The target was a DUF309 domain-containing protein from Deinococcus.

Target sequence: MFTAADQQAFEEGVRLFDVGQWWEAHEAWEGPWLTAQGPDRAFLQALILLAAALHRRWHYGSLTHRNFHKAVKYLDTLPDEYGGVQLAHLRAAVWDALHTPDVFPRIPRQP

Starting nanobody (VHH), numbered sequentially along the chain: QVQLQESGGGLVQAGGSLRLSCAASGNTSSIYLMGWYRQAPGKEREFVAAIRSNGKTFYADSVKGRFTISRDNAKNTVYLQMNSLKPEDTAVYYCASFLDDYWGQGTQVTVSS

In silico complex, binder last:
């Protein structure tokens, strides 16, 4: 799926996301995303948009959730589990976190 | 909503140079990451270069050392200086504003041998 460098960047983004550093997570994923194609690109785009949605909600007070809805369009092109991530669970966890203060969703990686 | 307009494409001999521009208009206050993709006939679109609002740059391996991306935040414009052009650089070059998935119409670059 990813080169070794891209896998390291993906893992760094996961670590950052899991501790609520959503802006930094999306930045970590940008490099691999820029060169990705096909389903890998949609996958990384969705992760970037979910992190951006959380960032805008809790740092700028956005209530439109525009980036979440954009992420859903990419998620709808992917299976419920992709790249070792349970995407359906992630989508639900992020939606809940957009509506609940001080909830820090984690990337659901292991079955 | 953001509109992107590319310019600067054309026909050039191998070894030559071109400078592409991409001007953004509309609601540009949220533009964070801009850059260029290219697509040659019969190939998938591929990444060329990108630049963040803070000046950090990204390049595809195939263009490193030959292409330079820059931006003028006051004008909401990014530039791609393309030097030492090769026939394999022939493509339609698309400007993009990332995260919001805005794309320009494309500008043709043709490098003759």
């Amino acid at each position: 799926m990813f080169t070794a460098a891209d896998q390291q960047a993906f893992e760094e983004g996961v670590r950052l996301f899991d501790v609520g550093q959503w802006w930094e997570a999306h930045e970590a994923w940008e490099g691999p995303w820029l060169t990705a194609q096909g389903p890998d690109r949609a996958f990384l785009q969705a992760l970037i948009l979910l992190a951006a949605a959380l960032h805008r909600r809790w740092h700028y007070g956005s209530l439109t959730h525009r980036n979440f809805h954009k992420a859903v369009k990419y998620l709808d092109t992917l299976p419920d589990e992709y790249g070792g991530v349970q995407l359906a669970h992630l989508r639900a966890a992020v939606w809940d976190a957009l509506h609940t203060p001080d909830v820090f969703p984690r990337i659901p990686r292991q079955p | 909503q953001v509109q992107l307009q590319e310019s600067g494409g054309g026909l050039v001999q191998a070894g030559g140079s071109l400078r592409l521009s991409c001007a953004a208009s509309g609601n540009t206050s949220s533009i964070y990451l801009m850059g260029w993709y290219r697509q040659a006939p019969g190939k998938e679109r591929e990444f060329v270069a990108a630049i963040r609002s803070n000046g950090k740059t990204f390049y595809a391996d195939s263009v490193k050392g030959r292409f330079t991306i820059s931006r003028d935040n006051a004008k909401n414009t990014v530039y791609l200086q393309m030097n030492s052009l090769k026939p394999e650089d022939t493509a339609v070059y698309y400007c993009a504003s990332f995260l919001d998935d805005y794309w320009g119409q494309g500008t043709q670059v043709t490098v003759s041998s």

All structures and binding effects described here came from computational prediction, not from measurement.

## Step 1: Y32L/F98I

Two aromatic binder residues were replaced with aliphatic ones. Tyr32 in CDR1 had packed against the target's Trp23 and Glu30 and hydrogen-bonded to Glu27, while Phe98 in CDR3 had rested on target Trp33 and Leu34. The Y32L/F98I change was predicted to hurt binding, and the starting design was kept. No reliable complex emerged. Leucine cannot supply tyrosine's hydrogen bond, and β-branched isoleucine may have fitted poorly, but either substitution could have been responsible.

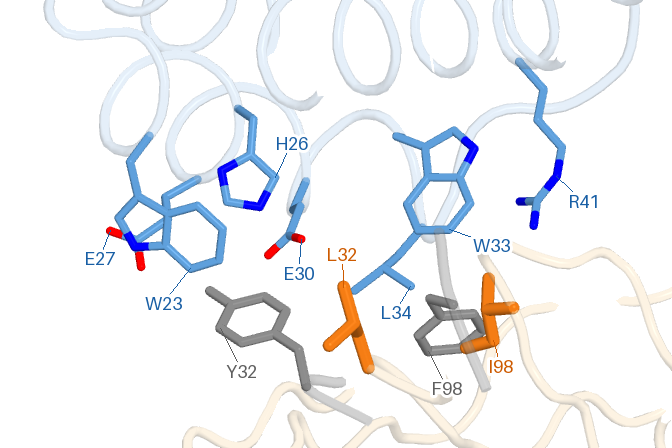
Y32L/F98I near target Trp23, Glu27, Trp33 and Leu34, with old side chains gray, new ones orange and target residues blue. The close-ups each come from a single predicted structure, whose polar contacts are dashed; a bond that most other predictions lack is treated as absent in the text.

## Step 2: K56T/D100A

Lys56 in CDR2 had made no persistent contact, whereas Asp100 in CDR3 had formed a salt bridge with target Lys70. Following K56T/D100A, the binder was expected to bind more tightly, and it became the best design so far. Neither new residue engaged the target steadily, and framework Tyr37 lost its packing against target Arg41. The contacts did not explain the gain, though the salt bridge was evidently dispensable.

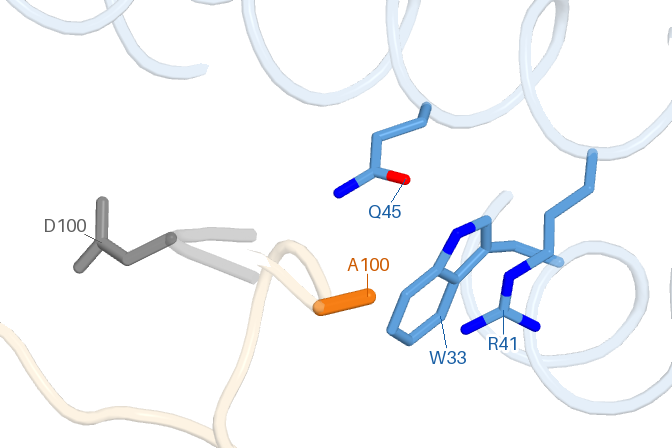
D100A near target Trp33, Arg41 and Gln45, with the old binder laid onto the new pose.

## Step 3: T28I/S53T/F98L/L99W

Binder Thr28, Ser53 and, by now, Phe98 had no steady contacts. Leu99 in CDR3 had packed against target Leu49 and hydrogen-bonded through its backbone to Gln45. With T28I/S53T/F98L/L99W, the modelled binder held the target about as firmly as before, and the substitutions were not retained. Leu98 reached target Trp33, and Trp99 lay against target His26 and Ala52; Ile28 and Thr53 made no lasting contact. The new packing may simply have offset what Leu99 had provided.

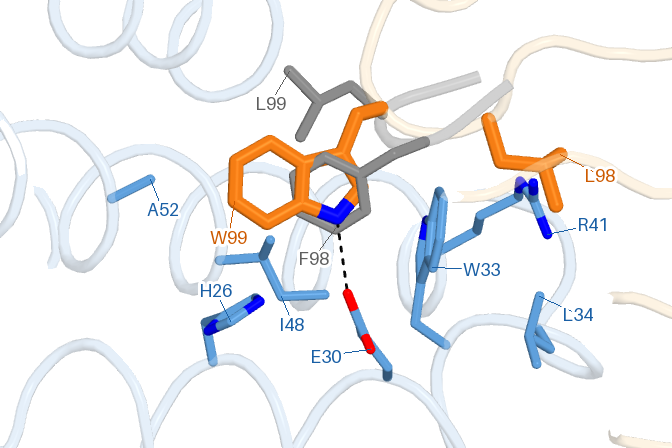
F98L/L99W near target His26, Trp33 and Ala52.

## Step 4: S30A/I31L/N54S/F98L

These substitutions fell in CDR1 (Ser30, Ile31), CDR2 (Asn54) and CDR3 (Phe98), all at residues without a stable target contact. Binding was evaluated computationally and improved, so all four were carried forward. Of the new residues, only Leu98 engaged the target, packing against Trp33, and the binder's neighboring Leu99 also gained contact with that ring. Two leucines covering an indole offered a plausible hydrophobic benefit, although F98L could not be credited alone.

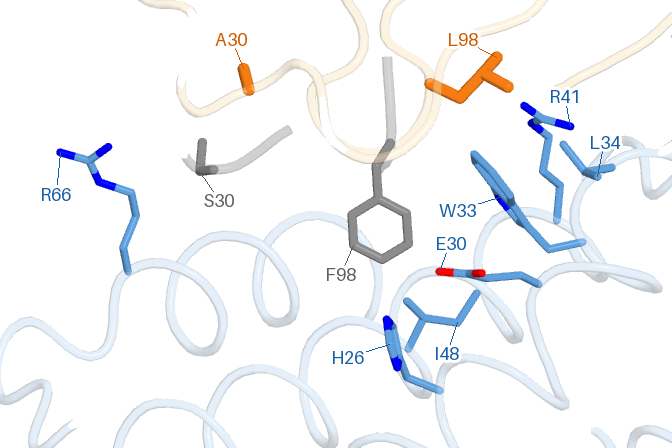
S30A/F98L, with target residues including His26, Trp33 and Arg66.

## Step 5: L99V/D101L

In CDR3, Leu99 had packed against target Trp33 and Ile48, and Asp101 had grazed target Tyr74. The L99V/D101L change greatly weakened predicted binding and was discarded. The shorter Val99 made no steady contact, and Leu101 only brushed target Trp33, Gln45 and Tyr74. Removing the charge at 101 thus bought little hydrophobic packing. Whether that or the valine caused the decline remained unresolved.

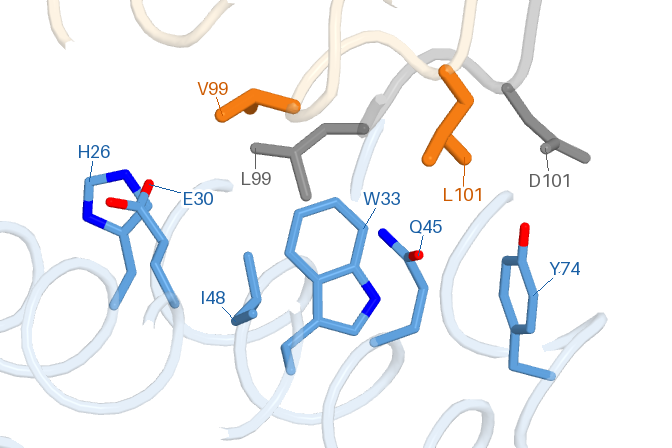
L99V/D101L near target Trp33, Gln45, Ile48 and Tyr74.

## Step 6: R52Q/D101S

Arg52 in CDR2 had packed against target Glu27, hydrogen-bonded to its backbone and formed a salt bridge with Glu30. Asp101 had lain at the edge of target Tyr74. Following R52Q/D101S, the binder was expected to bind less tightly, and the step 4 design stood.

Gln52 kept both Glu27 contacts but offered Glu30 only a hydrogen bond, and Ser101 had no steady partner. Binder Tyr32 lost its contacts with Glu30, and Tyr37 its hydrogen bond to the target's Leu34 backbone. New contacts from binder Ser29, Tyr32 and Leu33 apparently did not compensate. Losing a positive charge beside two glutamates was a likely cost.

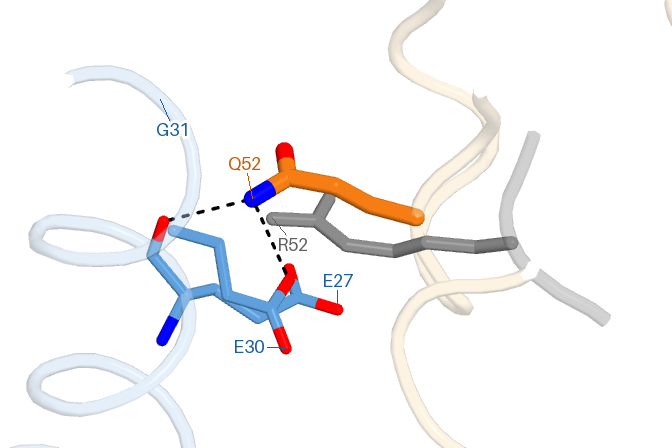
R52Q near target Glu27, Glu30 and Gly31.

## Step 7: L33W/R52N/L99G/D101S

Binder Leu33 in CDR1 had packed against target Trp33, and Leu99 against Trp33 and Ile48. Arg52 had engaged Glu27 and Glu30, while Asp101 had skimmed Tyr74. With these four substitutions, the binder was predicted to hold the target far less firmly, and none was kept. Its placement was too uncertain to assign contacts. Asparagine lacks arginine's reach and charge, tryptophan adds bulk and glycine loosens a loop, so several causes were possible.

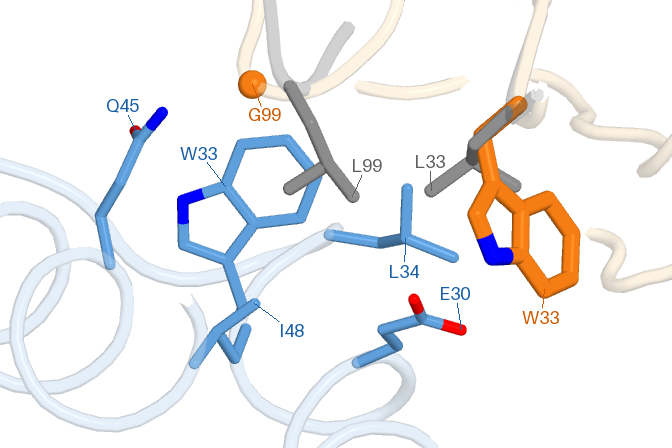
L33W/L99G near target Trp33, Leu34 and Ile48, with the variant laid onto the earlier design's pose.

## Step 8: R52Y/L98I

Binder Arg52 had paired with target Glu30 and contacted Glu27, and Leu98 had rested on target Trp33. Evaluation of R52Y/L98I showed a large fall in computed binding, and the pair was dropped. No dependable pose was found. Tyrosine could not have restored the salt bridge. Isoleucine at 98 had also accompanied the decline in step 1, hinting that β-branching was unsuitable there, although it was never tested alone.

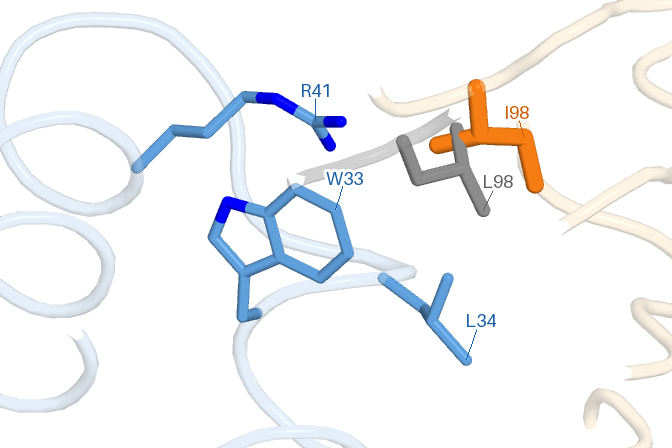
L98I near target Trp33, Leu34 and Arg41.

## Step 9: Y32H/L33I/R52M/D101E

Binder Tyr32 had packed against target Trp23 and Glu30, hydrogen-bonding to the latter. Leu33 had touched target Trp33, Arg52 had held Glu27 and Glu30, and Asp101 had just reached Tyr74. The combined change was predicted to hurt binding severely and was rejected. The variant could not be docked with confidence. Methionine approaches arginine's length but is uncharged, and histidine is shorter than tyrosine, so both polar links to the glutamates may have suffered.

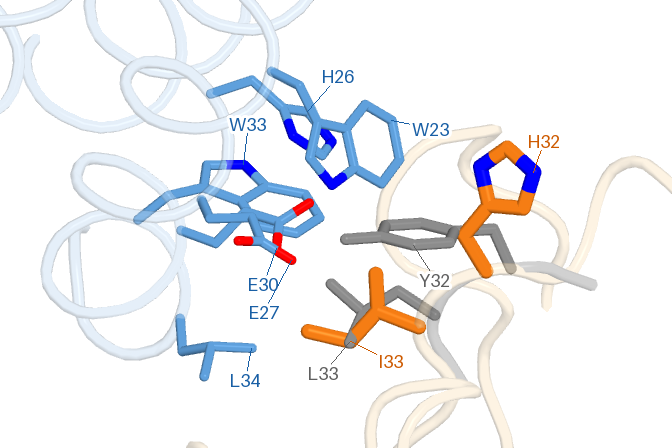
Y32H/L33I near target Trp23, Glu27, Glu30 and Trp33.

## Step 10: Y32N/R52L

This step changed two binder residues that shared target Glu30: Tyr32, which also packed against Trp23, and Arg52, which also contacted Glu27. Following Y32N/R52L, much weaker binding was expected, and the best design so far was unchanged. Again no credible complex formed. Asparagine has no ring to lay against Trp23, and leucine cannot pair with a carboxylate, which probably left this acidic patch poorly matched.

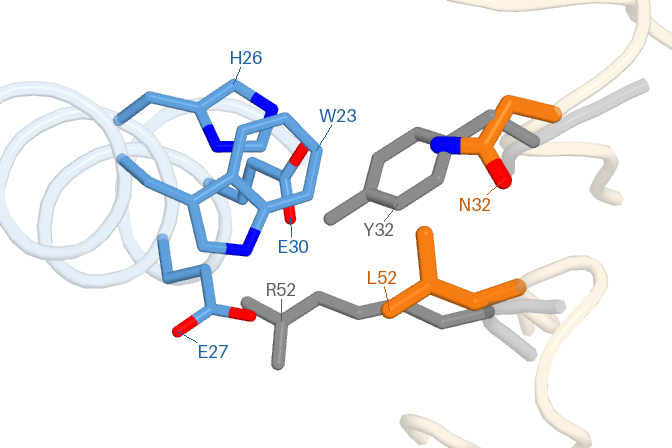
Y32N/R52L near target Trp23, His26, Glu27 and Glu30.

## Step 11: T28P/L99N

Thr28 in CDR1 had made no steady contact, while Leu99 in CDR3 had packed against target Trp33 and Ile48. With T28P/L99N, the modelled binder held the target more firmly, and both substitutions were adopted.

Neither new residue touched the target consistently, and binder Tyr32 stopped packing against Glu30. The contacts therefore did not account for the gain. Proline may have stiffened CDR1, or asparagine may have suited the CDR3 conformation. Leu99's packing was clearly not essential, so its loss alone was unlikely to explain step 5.

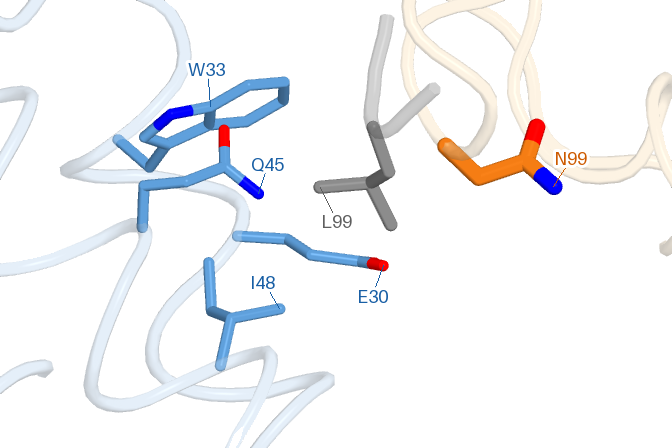
L99N near target Glu30, Trp33, Gln45 and Ile48.

## Step 12: Y32F/F58Y

One hydroxyl was removed and another added. Binder Tyr32 had packed against target Trp23 and, in this design, hydrogen-bonded to Glu27; Phe58 in CDR2 had covered target Gly31 and Leu34. Binding was computed to be far weaker for Y32F/F58Y, which was set aside. Phe32 had no steady contact, and Tyr58 kept Leu34 but lost Gly31. The hydroxyl at 32 may have anchored its ring, while one at 58 may have prevented a close approach to the helix surface exposed by glycine.

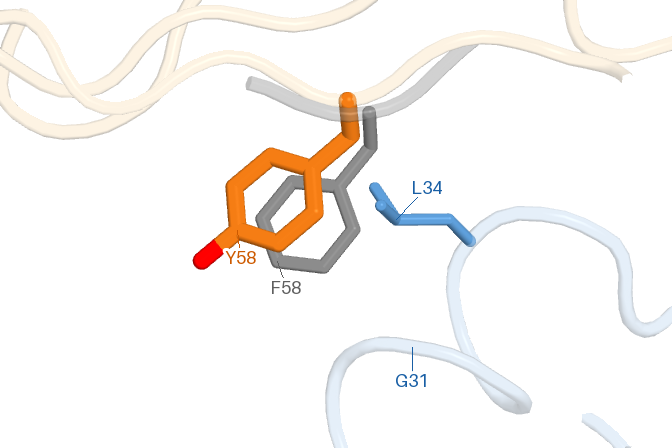
F58Y near target Gly31 and Leu34.

## Step 13: Y32L/A50Y/R52Y/F58M

Binder Tyr32 had contacted target Trp23 and Glu27. In CDR2, Ala50 had touched Leu34, Arg52 had engaged Glu27 and Glu30, and Phe58 had covered Gly31 and Leu34. The fourfold change sharply reduced predicted binding and was not kept.

The binder adopted a different pose. Tyr50 packed against target Gly38, Pro39 and Thr77, hydrogen-bonding to the last. Tyr52 lay on Thr77, Leu78 and Pro79, Met58 met Tyr74 and Thr77, and Leu32 had no steady partner. A large ring in place of alanine may have crowded Leu34 just as the other substitutions removed the original anchors.

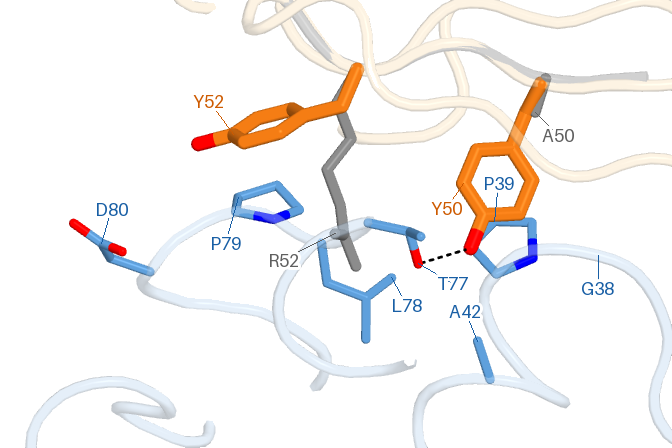
A50Y/R52Y near target Gly38, Pro39, Thr77 and Pro79, with the old binder laid onto the new pose.

## Step 14: L33W/R52Q

Binder Leu33 had only brushed target Glu30, Trp33 and Leu34, while Arg52 had maintained its contacts with Glu27 and Glu30. Following L33W/R52Q, the binder was expected to bind far less tightly, and the step 11 design stood. No trustworthy pose remained. Gln52 had still allowed a pose in step 6, so tryptophan may have compounded the lost charge by crowding the interface, although the backgrounds differed.

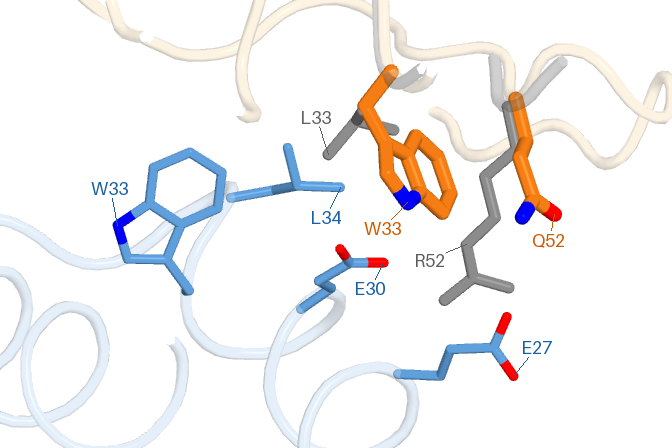
L33W/R52Q near target Glu27, Glu30, Trp33 and Leu34, with the variant laid onto the earlier design's pose.

## Step 15: Y32W/L33R/F58Y/D101F

All four binder side chains grew. Tyr32 had contacted target Trp23 and Glu27, and Phe58 had covered Gly31 and Leu34. Leu33 had lightly touched Glu30, Trp33 and Leu34, and Asp101 had grazed Tyr74. With these substitutions, the binder's predicted hold was much weaker, and they were discarded. The complex could not be modelled reliably. Crowding was a plausible cause, and another arginine near Glu30 did not rescue the design.

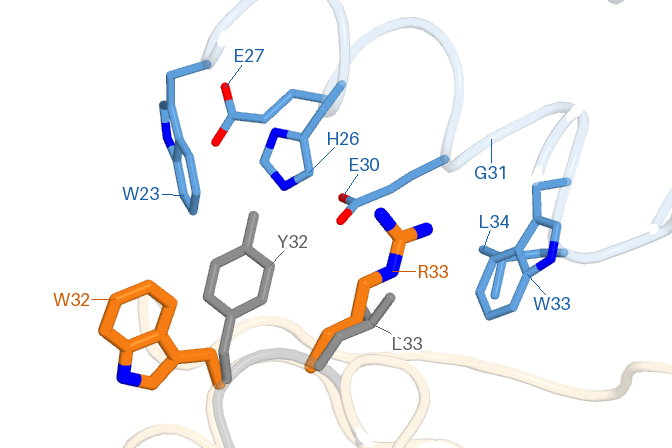
Y32W/L33R near target Trp23, Glu27, Glu30 and Trp33, with the variant laid onto the earlier design's pose.

## Step 16: R52H/F58S

Both substitutions fell in CDR2, where Arg52 had bridged target Glu27 and Glu30 and Phe58 had covered Gly31 and Leu34. Evaluation of R52H/F58S indicated a large loss of predicted binding, and neither was retained. His52 made only a hydrogen bond to Glu30, Ser58 scarcely reached Leu34, and binder Tyr32 released Trp23 and Glu27. Binder Leu33 gained packing on target Trp33, and Asp101 a hydrogen bond to Tyr74, but these apparently could not replace a salt bridge and an aromatic cover.

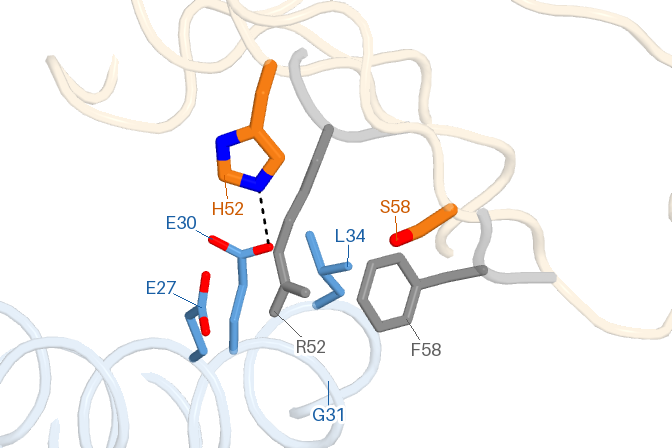
R52H/F58S near target Glu27, Glu30, Gly31 and Leu34.

## Step 17: F58Y/N99Y

Binder Phe58 had packed against target Gly31 and Leu34, whereas Asn99 had made no steady contact. The F58Y/N99Y change was predicted to hurt binding greatly and was rejected. Tyr99 hydrogen-bonded to target Glu30 and packed against Trp33, which binder Leu33 also engaged. However, Tyr58 again lost Gly31, Tyr32 lost Trp23 and Glu27, and Arg52 lost its bond to the Glu27 backbone. The new contacts seemed to come at the expense of established ones.

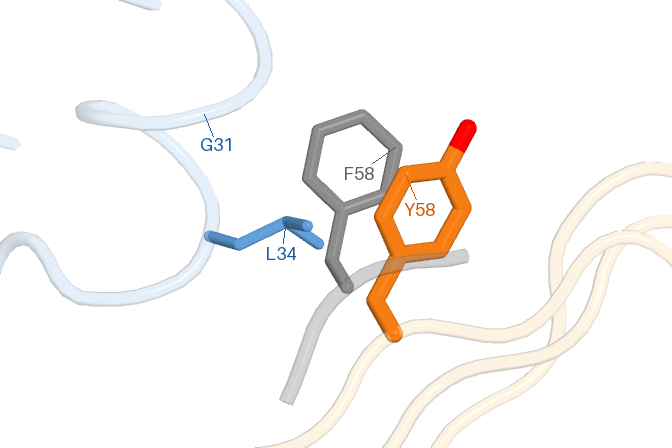
F58Y beside target Gly31 and Leu34.

## What the predictions favored

The best design overall came from step 11 and carried T28P/S30A/I31L/N54S/K56T/F98L/L99N/D100A. Its predicted binding was far better than that of the starting nanobody, with moderate confidence in the interface.

Final sequence: QVQLQESGGGLVQAGGSLRLSCAASGNPSALYLMGWYRQAPGKEREFVAAIRSSGTTFYADSVKGRFTISRDNAKNTVYLQMNSLKPEDTAVYYCASLNADYWGQGTQVTVSS

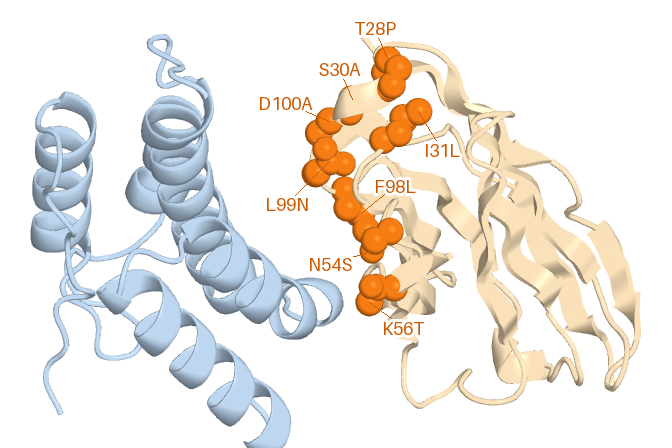
The final complex, with the target pale blue, the binder pale orange and side chains that differ from the start as orange spheres.

At the target's acidic patch, the predictions favored a long, positive Arg52 to engage Glu27 and Glu30, and Tyr32, with a ring for Trp23 and a hydroxyl for Glu27. At the adjoining hydrophobic patch, they favored Phe58 over target Gly31 and Leu34, small Ala50 against Leu34, and Leu98 against Trp33. Three binder framework residues, never varied, completed the interface: Phe47 packed against Leu34 and Thr35, Tyr37 hydrogen-bonded to Arg41 and the Leu34 backbone, and the Arg45 backbone bonded to target Gln37.

Every variant that replaced binder Tyr32, Arg52 or Phe58 had weaker predicted binding, as did those with bulky residues at 33 or 50, isoleucine at 98 or a replacement for Asp101. All of these substitutions came in combinations, so individual blame remained uncertain. Of the eight retained substitutions, only F98L supplied a steady contact. The predictions thus favored preserving the charged and aromatic core while adjusting the loops around it, and extra contacts did not pay when they disturbed that core.